Biochemist: How does the starting design sit on its target, a Rieske domain-containing protein from Verrucomicrobiota?

Target sequence: MMTKKLEMKMAEIFLKVADINELQEGRGIQKVVNNREIGLFCEDGQVFAIDGECPHVGGPLGEGFVEEGKVYCPLHGWPFDLKTGKCLTNSRAKVECFSTKVKDGEVFISLSE

Starting minibinder sequence: QRSPEEREIRFFIFQFEYLKENFDRMNETRLRYSFAFLMRLYERLKGTDDREFLRTAREFFDFVLENNAEHFLLQ

Backbone model:
Amino acid sequence: MMTKKLEMKMAEIFLKVADINELQEGRGIQKVVNNREIGLFCEDGQVFAIDGECPHVGGPLGEGFVEEGKVYCPLHGWPFDLKTGKCLTNSRAKVECFSTKVKDGEVFISLSE
Amino acid sequence: QRSPEEREIRFFIFQFEYLKENFDRMNETRLRYSFAFLMRLYERLKGTDDREFLRTAREFFDFVLENNAEHFLLQ
């Protein structure tokens, strides 16, 4: 009973975070959503959302260089895979990835914890 | 897929634009990180004869002189 209620609540929470026209192909933006920094990216027509705070020294990942499915933190260039959140040069570093939806030109993410 | 060198040149250009856009609002620690990162990219590329890299590198060093930022390069 409790497990089903929790699952329903967590699965249903999508928050609008941007209009799609705020995203530029091959670039990211940094947003604050519920006091969390979120990196939003558009690459090959797909939208990705990750924890926007680099685990190294807190650099803003949404402001980083994007290429070939990766974002590079602008402070030290740590590369993170946009699909998995894994750092490609430090196997112990990872950022959380969030589900995204695009509906009627609006971008939503799920912060289901 | 771009060659590794082409990607590094685009990265250097991007990082210099990032520095210029954020220079006035970065604290000293972030400025150190940004200049050190640009120098690392430059050192990997300085043997290339790509025109856009060479132009951007000249602009970067001009930017350093124009802003009295030489001390960030001496670490």

Structural biologist: Mainly through its first two helices. Binder R2, R7 and R10 gather around target E67, while binder R10, F11 and F14 cover target F65. Binder Q15 and Y18 hydrogen-bond to the target's P74 backbone and E63, respectively. From helix 2, binder R30, Y33 and F37 meet the target's V57–G58 and P74–G77 stretches. All structures and binding outcomes here are computed, not measured.

Biochemist: Call the best design so far the template, on which each candidate is built. What do Y33H and R40Y do?

Structural biologist: They are predicted to impair binding. Binder H33 gains a hydrogen bond to target H76 but no longer reaches target V57, and binder Y40 loses arginine's glancing contact with that same H76. Nearby contacts shift too, so neither edit can be singled out.

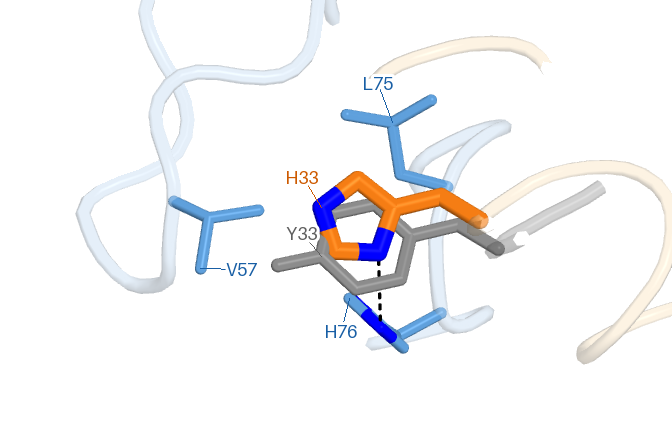
Y33H beside target V57, L75 and H76, with the old side chain gray, the new one orange and target residues blue. Dashes in these pictures mark polar contacts in a single prediction; the discussion ignores those that don't recur across predictions.

Biochemist: What about F14N with Y18E, in helix 1?

Structural biologist: Predicted affinity falls sharply. The template's two rings cover target E63, G64, F65 and P74, whereas this candidate cannot be placed reliably. Losing aromatic surface and bringing an acid near target E63 are both plausible costs.

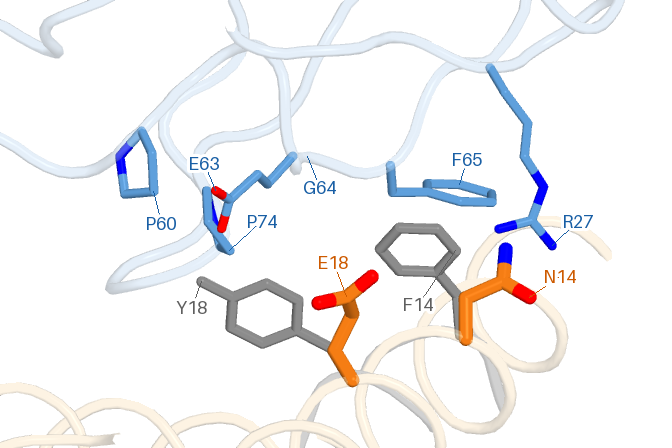
F14N and Y18E laid onto the template's pose, near target E63, G64, F65 and P74.

Biochemist: And R25M, in the loop between those helices?

Structural biologist: It scores below the template. Neither arginine nor methionine touches the target consistently there, so the contacts don't explain the drop.

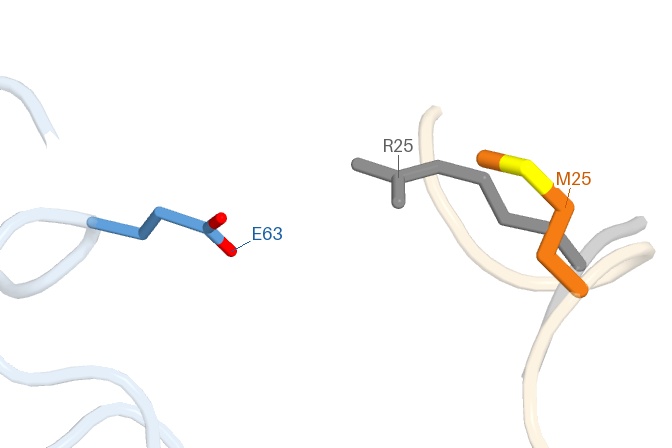
R25M, shown with target E63.

Biochemist: How do R7H and Q15E fare, in helix 1?

Structural biologist: Computed binding goes down steeply. Binder R7 lies against target E67 and binder Q15 bonds to the target's P74 backbone, but their replacements have no dependable placement. Glutamate lacks glutamine's hydrogen-bond donor, which may contribute.

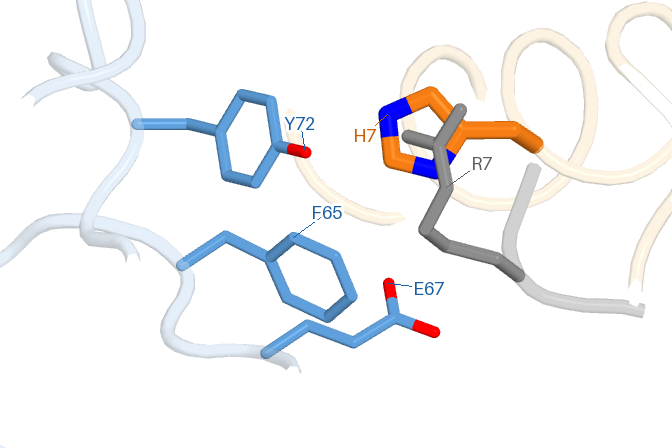
R7H near target F65, E67 and Y72.

Biochemist: What does R7V do alone?

Structural biologist: It is predicted to improve binding, and joins the template. Valine rests against target E67 just as arginine does, so the contacts offer no clear reason. Binder R2 and R10 already form salt bridges with that glutamate, perhaps making another positive charge unnecessary.

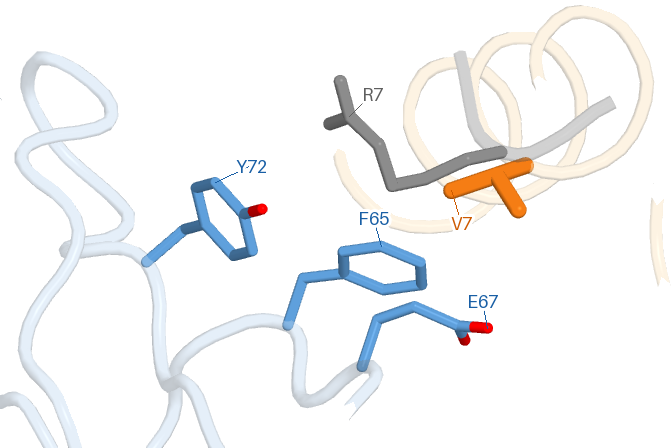
R7V near target F65, E67 and Y72.

Biochemist: What happens with R10Y and F37N?

Structural biologist: The modelled interaction gets much weaker. Binder Y10 still touches target F65 but cannot keep the salt bridge to target E67. Binder N37 retains target H76 while letting go of target P74 and G77. Either loss, of charge pairing or nonpolar coverage, could matter.

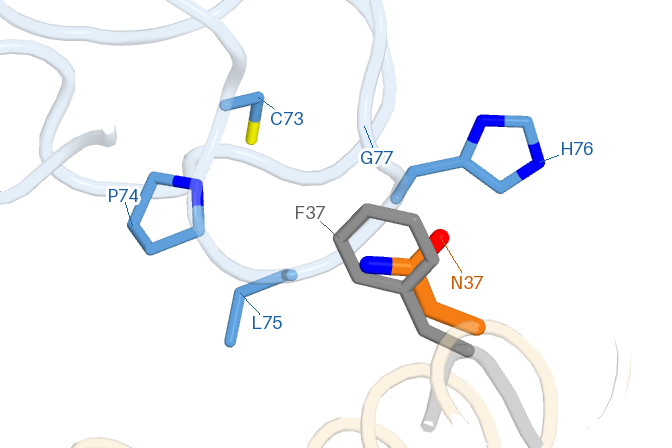
F37N beside target P74, H76 and G77.

Biochemist: And two lysines in helix 2, R30K and F37K?

Structural biologist: That candidate scores far below the template, and its pose is uncertain. In the template, binder R30 bonds to the target's G58 backbone and binder F37 covers target P74, H76 and G77. A charged tip may suit that latter patch poorly.

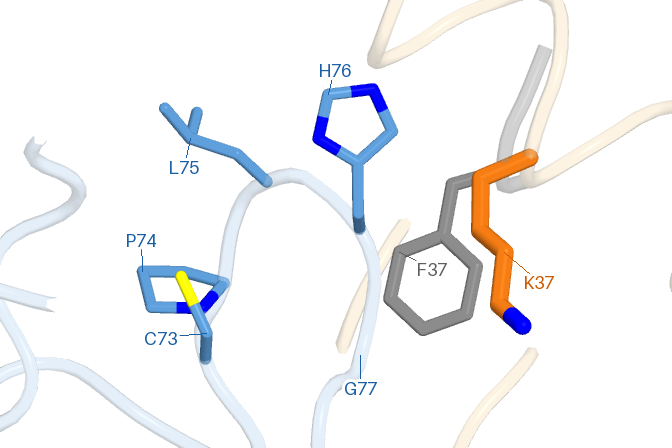
F37K beside the target stretch from C73 to G77.

Biochemist: What about R30P by itself?

Structural biologist: Predicted affinity falls. Proline keeps the contact with target L75 but loses the hydrogen bond to target G58. It also tends to disturb helices, so the missing bond need not be the cause.

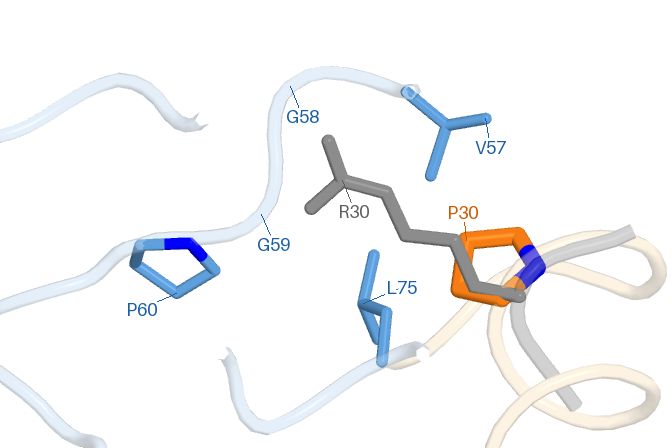
R30P near target G58 and L75.

Biochemist: How does Q15I with Y33E compare?

Structural biologist: The pair is predicted to impair binding severely. Binder I15 touches target P74 but cannot hydrogen-bond through its side chain. Binder E33 keeps only target H76, giving up target V57 and L75, nonpolar neighbours that probably prefer a ring to an acid. Binder Y18 and F37 also lose some packing.

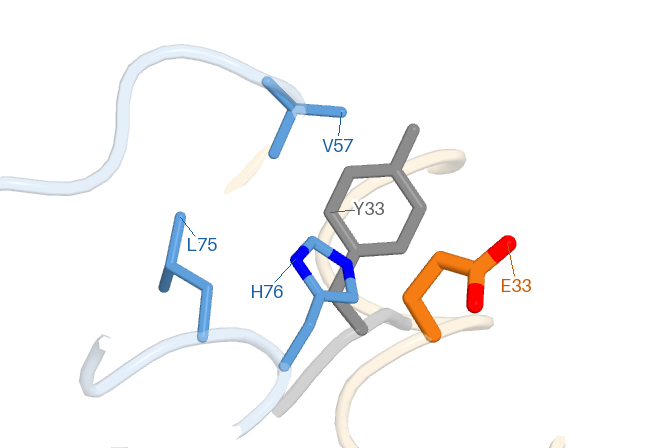
Y33E beside target V57, L75 and H76.

Biochemist: And R2K with F11V?

Structural biologist: Computed binding goes down a long way. Binder K2, in the opening loop, keeps the salt bridge to target E67 and adds a backbone hydrogen bond with target E68. Binder V11 still meets target F65 and Y72, though binder V7 leaves target E67. The contacts explain little; valine may simply cover those target rings less fully than phenylalanine.

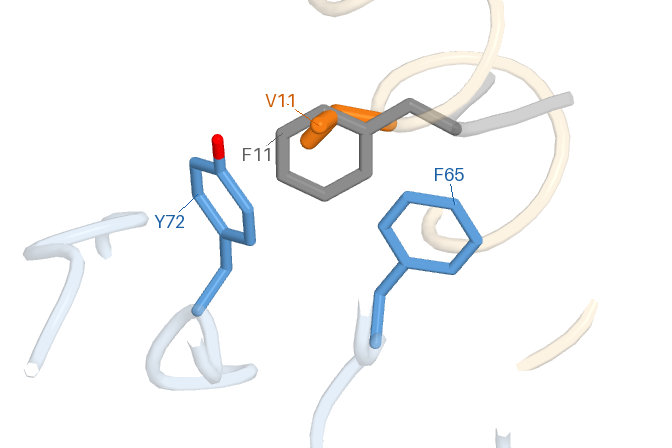
F11V against target F65 and Y72.

Biochemist: What comes of R2H and R30D?

Structural biologist: The modelled interaction gets far weaker. Binder H2 loses the salt bridge to target E67, and binder D30 loses the bond to target G58 while still touching target L75. The binder also becomes more negative, which may be unfavorable at a site bearing several glutamates.

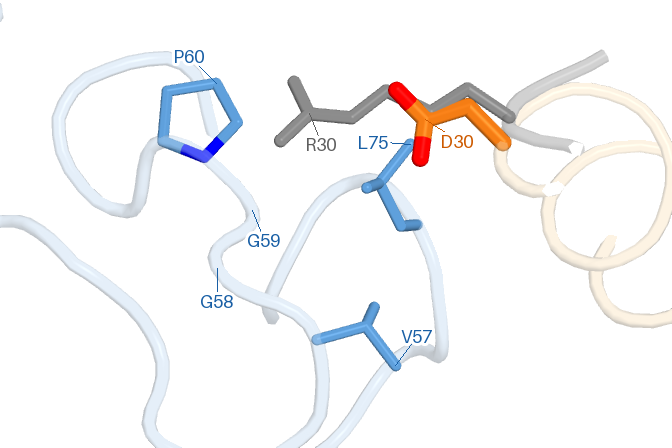
R30D near target G58 and L75.

Biochemist: What about Y18W with F37M?

Structural biologist: Predicted affinity rises, and both edits enter the template. Binder W18 preserves the hydrogen bond to target E63 and the contact with target P74, while its other packing shifts from target E63 to L75. Binder M37 keeps phenylalanine's partners and also reaches target L75. Better burial of that leucine could explain the gain, through either edit or both.

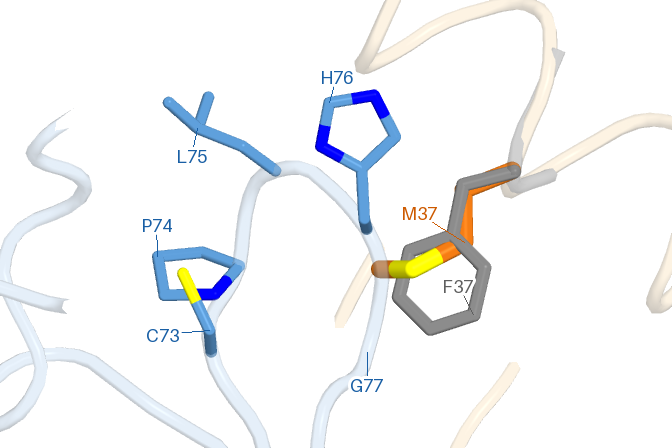
F37M beside target P74, L75, H76 and G77.

Biochemist: And F14H with S34A?

Structural biologist: Computed binding goes up, making this candidate the template. Binder H14 still lies over target G64 and F65 and adds hydrogen bonds to the target backbone at E63 and F65. In helix 2, binder A34 drops serine's faint contact with target L75, and binder M37 leaves target P74. The new bonds are an appealing explanation, but the alanine could also help by stabilizing its helix.

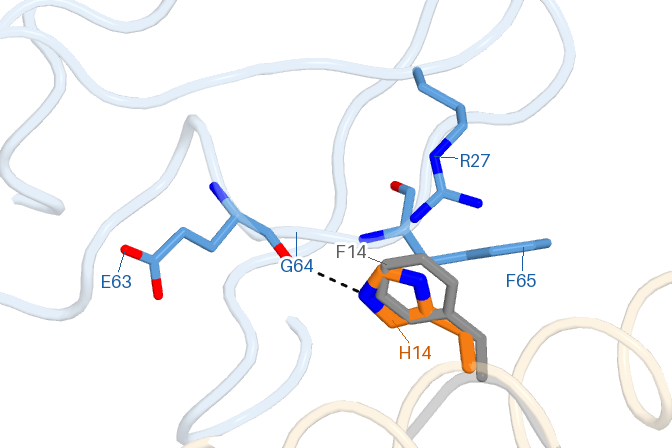
F14H beside target E63, G64 and F65.

Biochemist: How do M37N and L54I fare?

Structural biologist: They score below the template. Binder M37 sits against target H76 and G77, whereas asparagine only grazes that stretch, and binder H14 loses its bond to target F65. Binder position 54, in helix 3, has no lasting target contact either way.

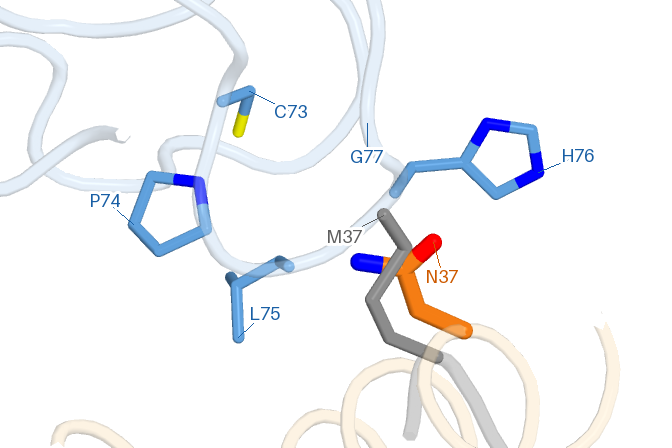
M37N beside the target stretch from C73 to G77.

Biochemist: What if M37N comes with E21R instead?

Structural biologist: The modelled interaction gets weaker. Binder N37 holds only target H76, binder H14 again loses its bond to target F65, and binder position 21, in helix 1, stays off the interface. The recurring drop suggests that asparagine suits position 37 poorly, although it always comes with another edit.

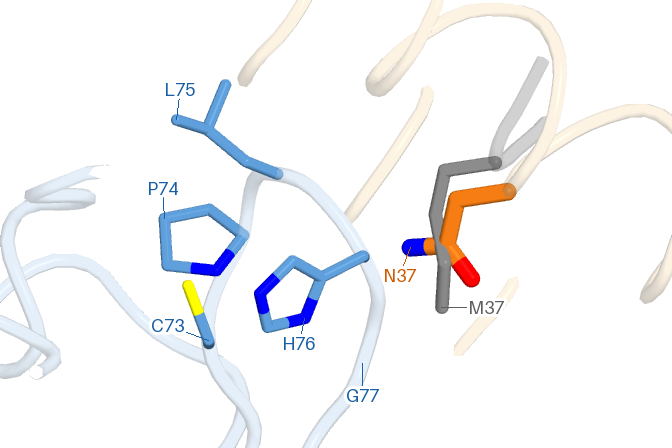
M37N near target H76 and G77.

Biochemist: And R30K with L65K?

Structural biologist: Predicted affinity is essentially unchanged, so the template stays. Binder K30 touches target L75 without bonding to target G58, and binder position 65, in helix 3, makes no steady contact before or after. That hydrogen bond therefore looks dispensable, which points toward F37K as the costlier edit in the earlier lysine pair, though the template differs.

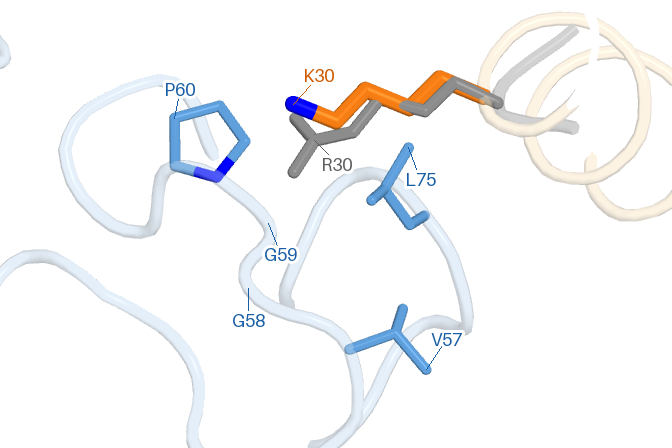
R30K near target G58 and L75.

Biochemist: Which design comes out best overall?

Structural biologist: The one carrying R7V, F14H, Y18W, S34A and F37M. It scores far above the start, with a confidently predicted interface.

Its sequence is: QRSPEEVEIRFFIHQFEWLKENFDRMNETRLRYAFAMLMRLYERLKGTDDREFLRTAREFFDFVLENNAEHFLLQ

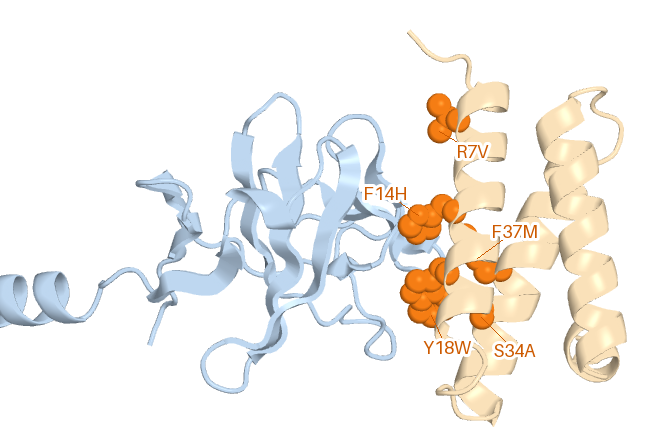
The whole final complex, with the target pale blue, the binder pale orange and side chains that differ from the start as orange spheres.

Biochemist: So what does this target want from a binder?

Structural biologist: The predictions favor nonpolar coverage edged with polar partners. Around target E67, they favor arginines at binder positions 2 and 10, with a compact valine at 7. Further along helix 1, they favor binder F11 over target F65 and Y72, binder H14 and Q15 bonding to exposed target backbone, and binder W18 linking target E63 to the nonpolar P60, P74 and L75.

In helix 2, they favor arginine or lysine at binder position 30, tyrosine at 33 spanning target V57, L75 and H76, and a hydrophobic side chain such as methionine at 37. They disfavor proline at 30. With the caution that paired edits share responsibility, they also argue against acids at binder positions 15, 18, 30 and 33, asparagine or lysine at 37, removing the rings at 11 and 14, and giving up the salt bridges to target E67.